Engineer: The target is a putative small secreted protein from Hymenobacter: MKKALYPMLAAALLLSACDEADIEKGTPSCVRQKIINLERDTPCDEGAYVKEYSFQGKTVYVFDAGNCIADGSAEVTDADCNTLGYLGGFGGSIQINGENFSNAKYKRTVWEQ

The starting minibinder is: SPELEAEERRLLRLAESKYRIYLMLLDMAGGDEELVEIATSIFEFVMRAISRKLRRVRRRAAAQ

Computed backbone of the complex, before any changes:
């Protein structure tokens, strides 16, 4: 059973992959996993991104699959990847937790395609 | 351009290196489907990242 070696090598590959994809350092582990899933699942060749904001006294992340989908929405999570809501979509949502997300302070882009 | 050709070679060697690591992970997984899926997801992510850089290098080379 080679199970002790697998996690170390897998973690090394993941760190290398995040570096090659230009994922910003300090990005939470769950957010890195959601970036990998977003990149895998987006139908867009470019334009997907994940951005970090300060909102309602917390760090939050916006996951946008790119604009090649007409009615696409962007998921907003906290730093533990609990979903707080969605922006855009068919209804043009602009609120998260009862507050206009335009009040959020952009901090950085943690990944882009 | 010599710089763009060198970067292309670097990216191709990097892809080969990541593939070797991936094969080692598959061997260590020993047929465990969950471990295979995890390794494959990470490997495909890094390969797509390398592929995007390679396309950019080739576009720049074609523009010269």
């Amino acid at each position: 059973m080679k199970k002790a070696l697998y996690p170390m090598l897998a973690a090394a590959l993941l760190l290398s992959a995040c570096d090659e994809a230009d994922i910003e350092k300090g990005t939470p582990s769950c957010v890195r996993q959601k970036i990998i899933n977003l990149e895998r699942d987006t139908p867009c060749d470019e334009g997907a991104y994940v951005k970090e904001y300060s909102f309602q006294g917390k760090t939050v992340y916006v996951f946008d699959a790119g604009n090649c989908i007409a009615d696409g929405s962007a998921e907003v999570t906290d730093a533990d990847c609990n979903t707080l809501g969605y922006l855009g979509g068919f209804g043009g949502s602009i609120q998260i937790n009862g507050e206009n997300f335009s009040n959020a302070k952009y901090k950085r882009t943690v990944w882009e395609q | 351009s010599p710089e763009l050709e060198a970067e292309e070679r670097r990216l191709l060697r990097l892809a080969e290196s990541k593939y070797r690591i991936y094969l080692m992970l598959l061997d260590m997984a020993g047929g465990d489907e969950e471990l295979v899926e995890i390794a494959t997801s990470i490997f495909e992510f890094v390969m797509r990242a390398i592929s995007r850089k390679l396309r950019r290098v080739r576009r720049r080379a074609a523009a010269q």

Analyst: All structures and binding outcomes here come from computed predictions, not measurements.

Engineer: Binder Ile38, in the second helix, grazes target Tyr6. Would p.Ile38Arg likely compromise the binder's hold?

Analyst: Unlikely; the predicted hold tightens, and this becomes the working design. The arginine hydrogen-bonds to target Gln33, though that alone may not explain the gain.

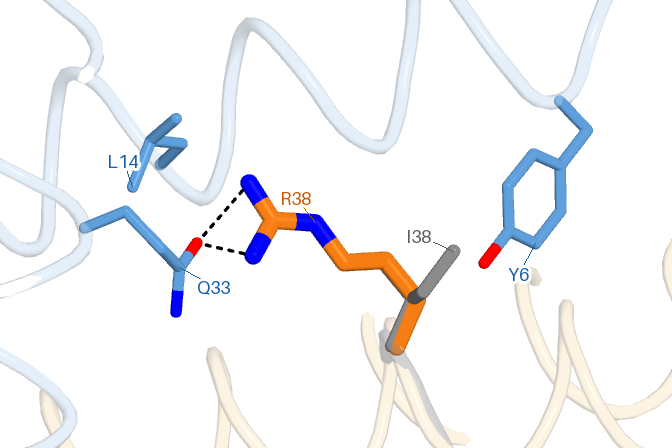
The change p.Ile38Arg near target Tyr6, Leu14 and Gln33, with the old side chain gray, the new one orange and target residues blue. Each close-up shows one of several predicted models, with close polar atoms joined by dashes; a bond that most other predictions lack is treated as absent in the text.

Engineer: In the same helix, Phe45 packs against target Ala17, Ala21, Ile23, Ile36 and Glu39. Is the p.Phe45Arg variant going to bind worse?

Analyst: Yes, far worse in the prediction, so we drop it. No reliable binding arrangement emerges. A charged side chain probably suits this largely hydrophobic patch poorly.

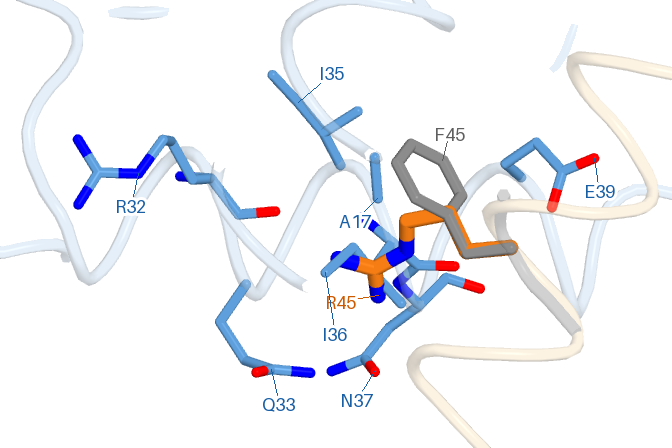
The change p.Phe45Arg, overlaid on the earlier pose, near target Ala17, Ile35, Ile36 and Glu39.

Engineer: First-helix Arg10 brushes target Glu20, and second-helix Phe43 brushes target Leu13. What does p.Arg10His + p.Phe43Tyr do to binding?

Analyst: It greatly weakens predicted binding, and neither change stays. The histidine has no stable target contact, while the tyrosine still brushes Leu13. Such marginal contacts don't explain the loss or separate the two changes.

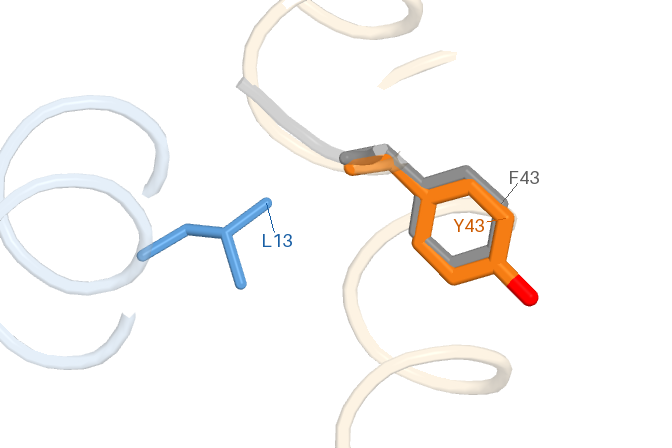
The change p.Phe43Tyr beside target Leu13.

Engineer: Phe45 covers its hydrophobic patch, while binder Arg48 packs and forms a salt bridge with target Glu39. Would p.Phe45Ile + p.Arg48Met likely compromise the hold?

Analyst: Yes, the modelled hold suffers badly, so both are discarded. The binder's placement becomes uncertain. Isoleucine may cover less of the patch than an aromatic ring, but the changes are confounded.

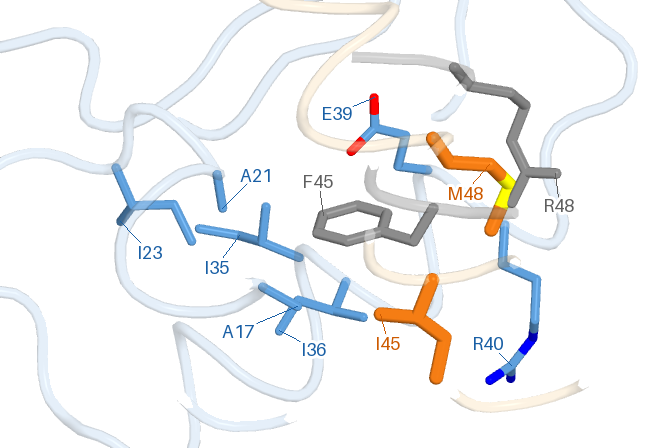
The changes p.Phe45Ile + p.Arg48Met near target Ala17, Ala21, Ile36 and Glu39.

Engineer: Back to Arg10, at the edge of target Glu20. Is p.Arg10Gln alone going to bind worse?

Analyst: Yes, much worse by prediction, with no dependable pose, so arginine stays. Both glutamine and histidine give up a full positive charge near the acidic Glu20, which may matter despite the faint contact.

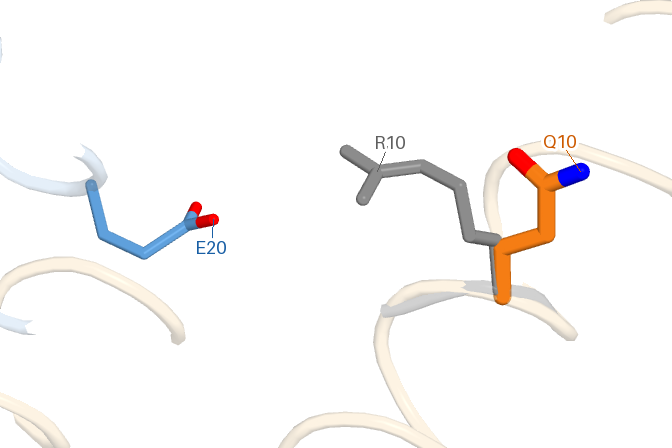
The change p.Arg10Gln, overlaid on the earlier pose, near target Glu20.

Engineer: Ser41, in the second helix, lightly touches target Ile36 and Arg40. What does p.Ser41Asn do?

Analyst: Nothing notable; predicted binding holds steady, and we keep serine. The asparagine hydrogen-bonds to target Arg40, while binder Arg38 loses its bond to Gln33. These may offset each other, or both may matter little.

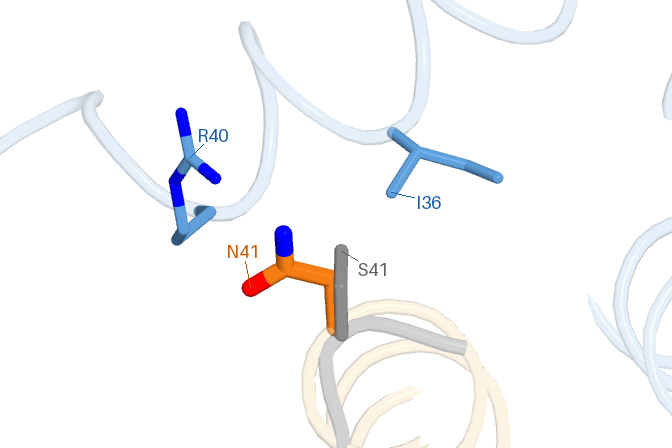
The change p.Ser41Asn beside target Ile36 and Arg40.

Engineer: In the working design, Arg38 still bonds to target Gln33. Would p.Arg38Phe likely compromise the hold?

Analyst: Unlikely; the computed hold stays about the same, and arginine remains. The ring only skims target Tyr6, Ala10 and Gln33, and binder Ala39 loses a backbone hydrogen bond to Tyr6. The Gln33 bond looks dispensable.

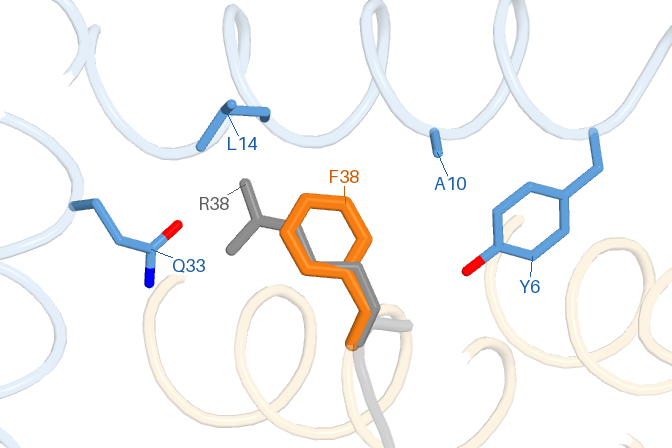
The change p.Arg38Phe near target Tyr6, Ala10, Leu14 and Gln33.

Engineer: Second-helix Val46 rests against target Ala17 and Glu20. Is the p.Val46Leu variant going to bind worse?

Analyst: No, it is predicted to bind better and becomes the working design. Leucine touches the same residues, perhaps fitting more snugly, and it generally favors helices more than valine does. Binder Arg10 gains a salt bridge to Glu20, although Ile21 loses its packing with target Leu13 and Ala39 its bond to target Tyr6.

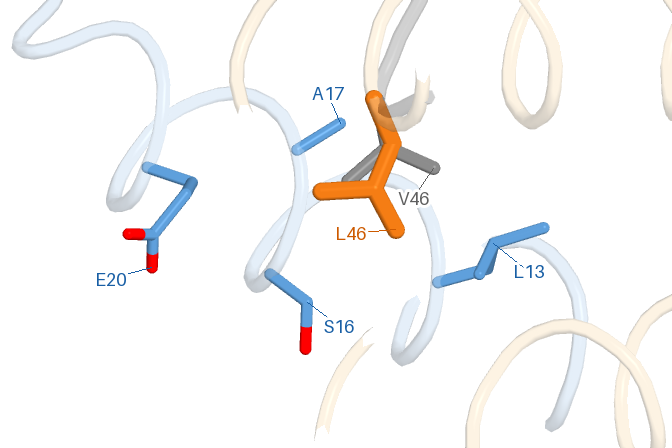
The change p.Val46Leu near target Leu13, Ser16, Ala17 and Glu20.

Engineer: That leaves first-helix Ile21 just grazing target Leu9. What does p.Ile21Val do?

Analyst: Little; modelled binding holds steady, and isoleucine stays. Valine grazes Leu9 too, so the missing carbon probably contributes little here.

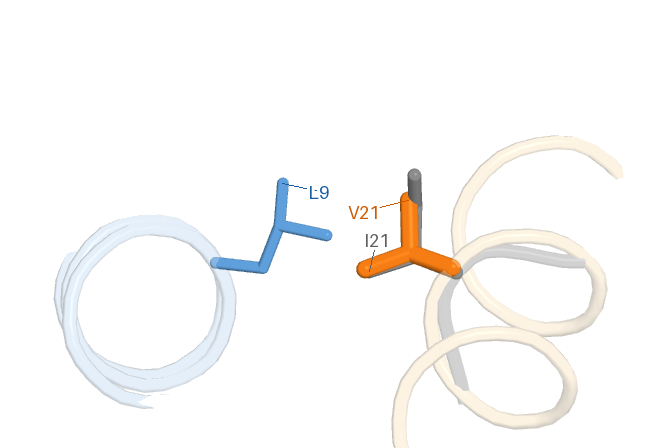
The change p.Ile21Val beside target Leu9.

Engineer: First-helix Leu25 packs against target Tyr6, Leu9 and Ala10, and Leu46 against Ala17 and Glu20. Would p.Leu25Met + p.Leu46Gln likely compromise the hold?

Analyst: Yes, severely in the prediction, so both leucines stay. No trustworthy pose remains. A polar amide against Ala17 could be costly, but the more flexible methionine may also be responsible.

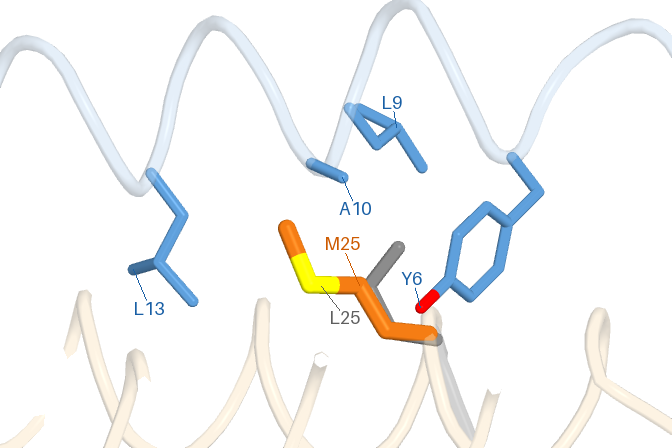
The change p.Leu25Met, overlaid on the earlier pose, near target Tyr6, Leu9, Ala10 and Leu13.

Engineer: Consider reversing the charge of Arg38, the partner of target Gln33. Is p.Arg38Asp going to bind worse?

Analyst: No, about equally in the model, and we keep arginine. Aspartate merely brushes target Tyr6. Positive, negative and aromatic side chains all fare similarly, so the contacts leave the earlier gain over isoleucine unexplained.

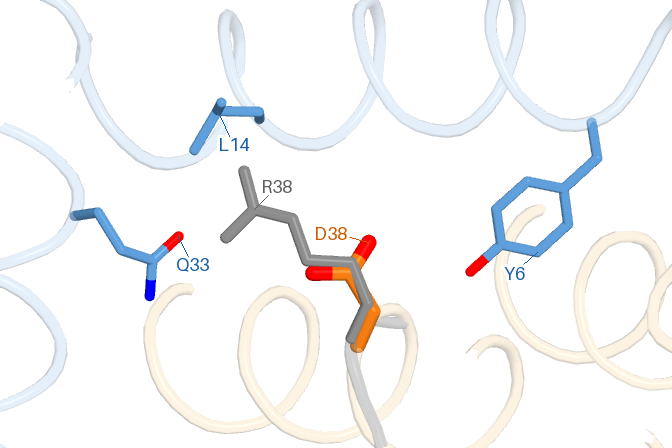
The change p.Arg38Asp near target Tyr6, Leu14 and Gln33.

Engineer: Leu46 lies against target Ala17 and Glu20. What does p.Leu46Lys do?

Analyst: It sharply weakens predicted binding and is set aside. The binder finds no well-defined placement. Lysine could in principle pair with Glu20, but this position seems to need nonpolar packing more.

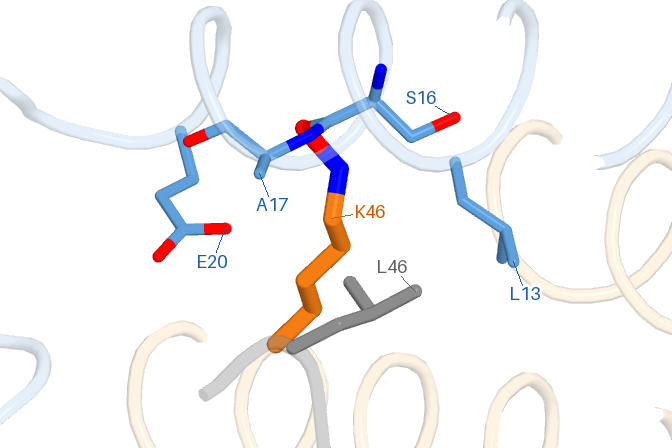
The change p.Leu46Lys near target Leu13, Ser16, Ala17 and Glu20.

Engineer: Second-helix Leu35 packs against target Tyr6 and bonds to it through the backbone, while Leu46 meets Ala17 and Glu20. Would p.Leu35Ser + p.Leu46Ile likely compromise the hold?

Analyst: Yes, the expected hold is far weaker, so neither stays. Yet serine keeps the Tyr6 contacts, and isoleucine adds target Ser16 to leucine's partners. Binder Ile21 regains target Leu13, while Lys53 loses a salt bridge to target Asp22. These shifts don't readily explain so large a loss, and neither change can be singled out.

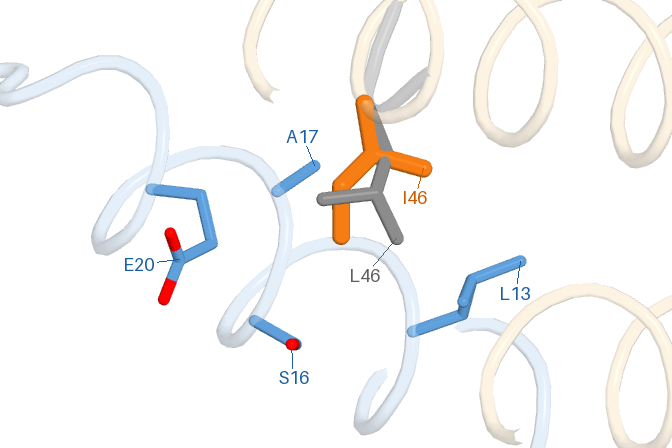
The change p.Leu46Ile near target Leu13, Ser16, Ala17 and Glu20.

Engineer: First-helix Leu14 packs against target Glu20, and Arg48 has its salt bridge to Glu39. Is p.Leu14His + p.Arg48Ala going to bind worse?

Analyst: No, better by prediction, making it the working design. Histidine both packs and hydrogen-bonds with Glu20, while alanine touches Glu39 without the bridge. Binder Ile50 now packs against Glu20, and Arg56 bonds to the backbone of target Gln113. A polar partner plausibly suits Glu20, but the credit can't be divided.

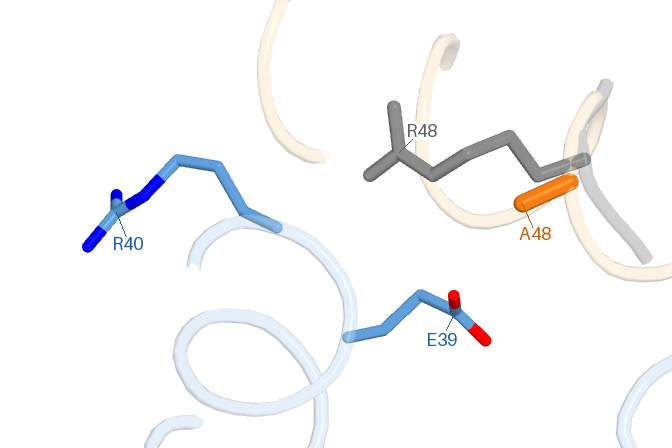
The change p.Arg48Ala beside target Glu39 and Arg40.

Engineer: Phe45 now contacts target Ile35 as well as its original patch. What does p.Phe45Pro do?

Analyst: It weakens computed binding greatly, so phenylalanine stays. Proline touches target Ile36, Glu39 and Arg40 but leaves Ala17, Ala21, Ile23 and Ile35. Neighboring contacts rearrange, with binder Phe43 and Leu46 replacing Leu25 against target Leu13. Losing the broad ring is the likely cost, and proline may also distort the helix.

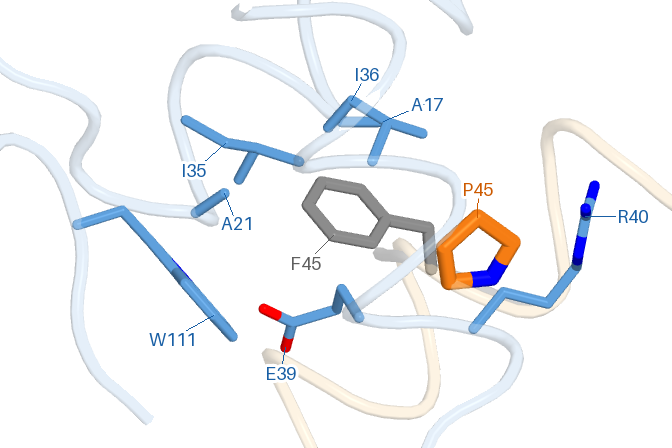
The change p.Phe45Pro near target Ala17, Ala21, Ile35, Ile36 and Glu39.

Engineer: Second-helix Arg52 forms a salt bridge with target Glu39 and packs against Gln113. Would p.Arg52Leu likely compromise the hold?

Analyst: Yes, the predicted hold loosens, and arginine stays. Leucine packs against target Ile36, Glu39 and Arg40, and contacts shift elsewhere, including binder Lys18 leaving target Ser16. With Arg48 already gone, Glu39 probably misses its remaining charged partner.

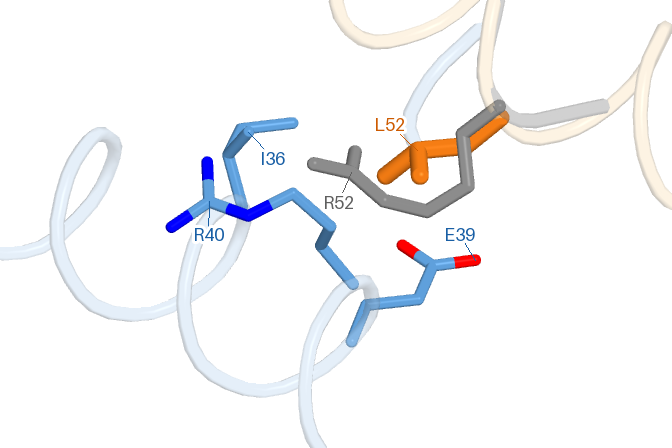
The change p.Arg52Leu, with the old binder overlaid on the new pose, near target Ile36, Glu39 and Arg40.

Engineer: Which design comes out best?

Analyst: The one carrying p.Leu14His + p.Ile38Arg + p.Val46Leu + p.Arg48Ala. It is predicted to bind far better than the start, with a confidently modelled interface.

Its sequence is: SPELEAEERRLLRHAESKYRIYLMLLDMAGGDEELVERATSIFEFLMAAISRKLRRVRRRAAAQ

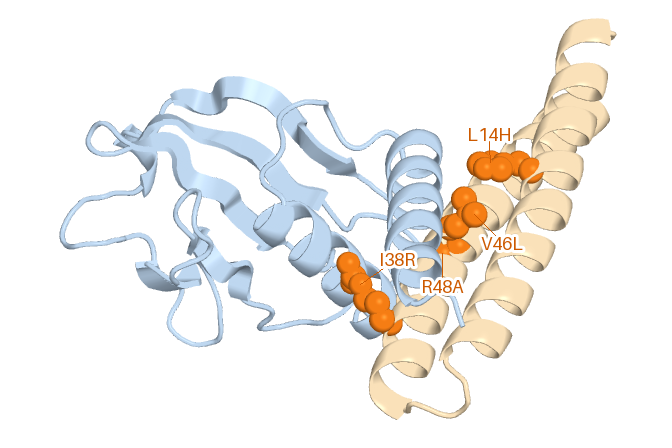
The whole final complex, with the target pale blue, the binder pale orange and side chains that differ from the start as orange spheres.

Engineer: What does this target want from a binder?

Analyst: The predictions favor a hydrophobic center with polar partners around it. Binder Phe45 spreads its ring over target Ala17, Ala21, Ile23, Ile35 and Ile36, with Leu46 alongside on Ala17 and Glu20. Binder Leu25, Met28, Leu35 and Ile42 extend the nonpolar contact along the target helix from Leu5 to Leu14, though none is changed alone.

The target's acidic residues appear to want positive or hydrogen-bonding side chains: binder Arg10, His14 and Lys53 at Glu20, Lys53 also at Asp22, and Arg52 at Glu39. Binder positions 21, 38 and 41 tolerate some variation, and position 48 can do without its salt bridge, at least alongside His14.

The predictions argue against replacing the ring at binder position 45, putting a charged or polar side chain at 46, or removing the positive charge at 10 or 52.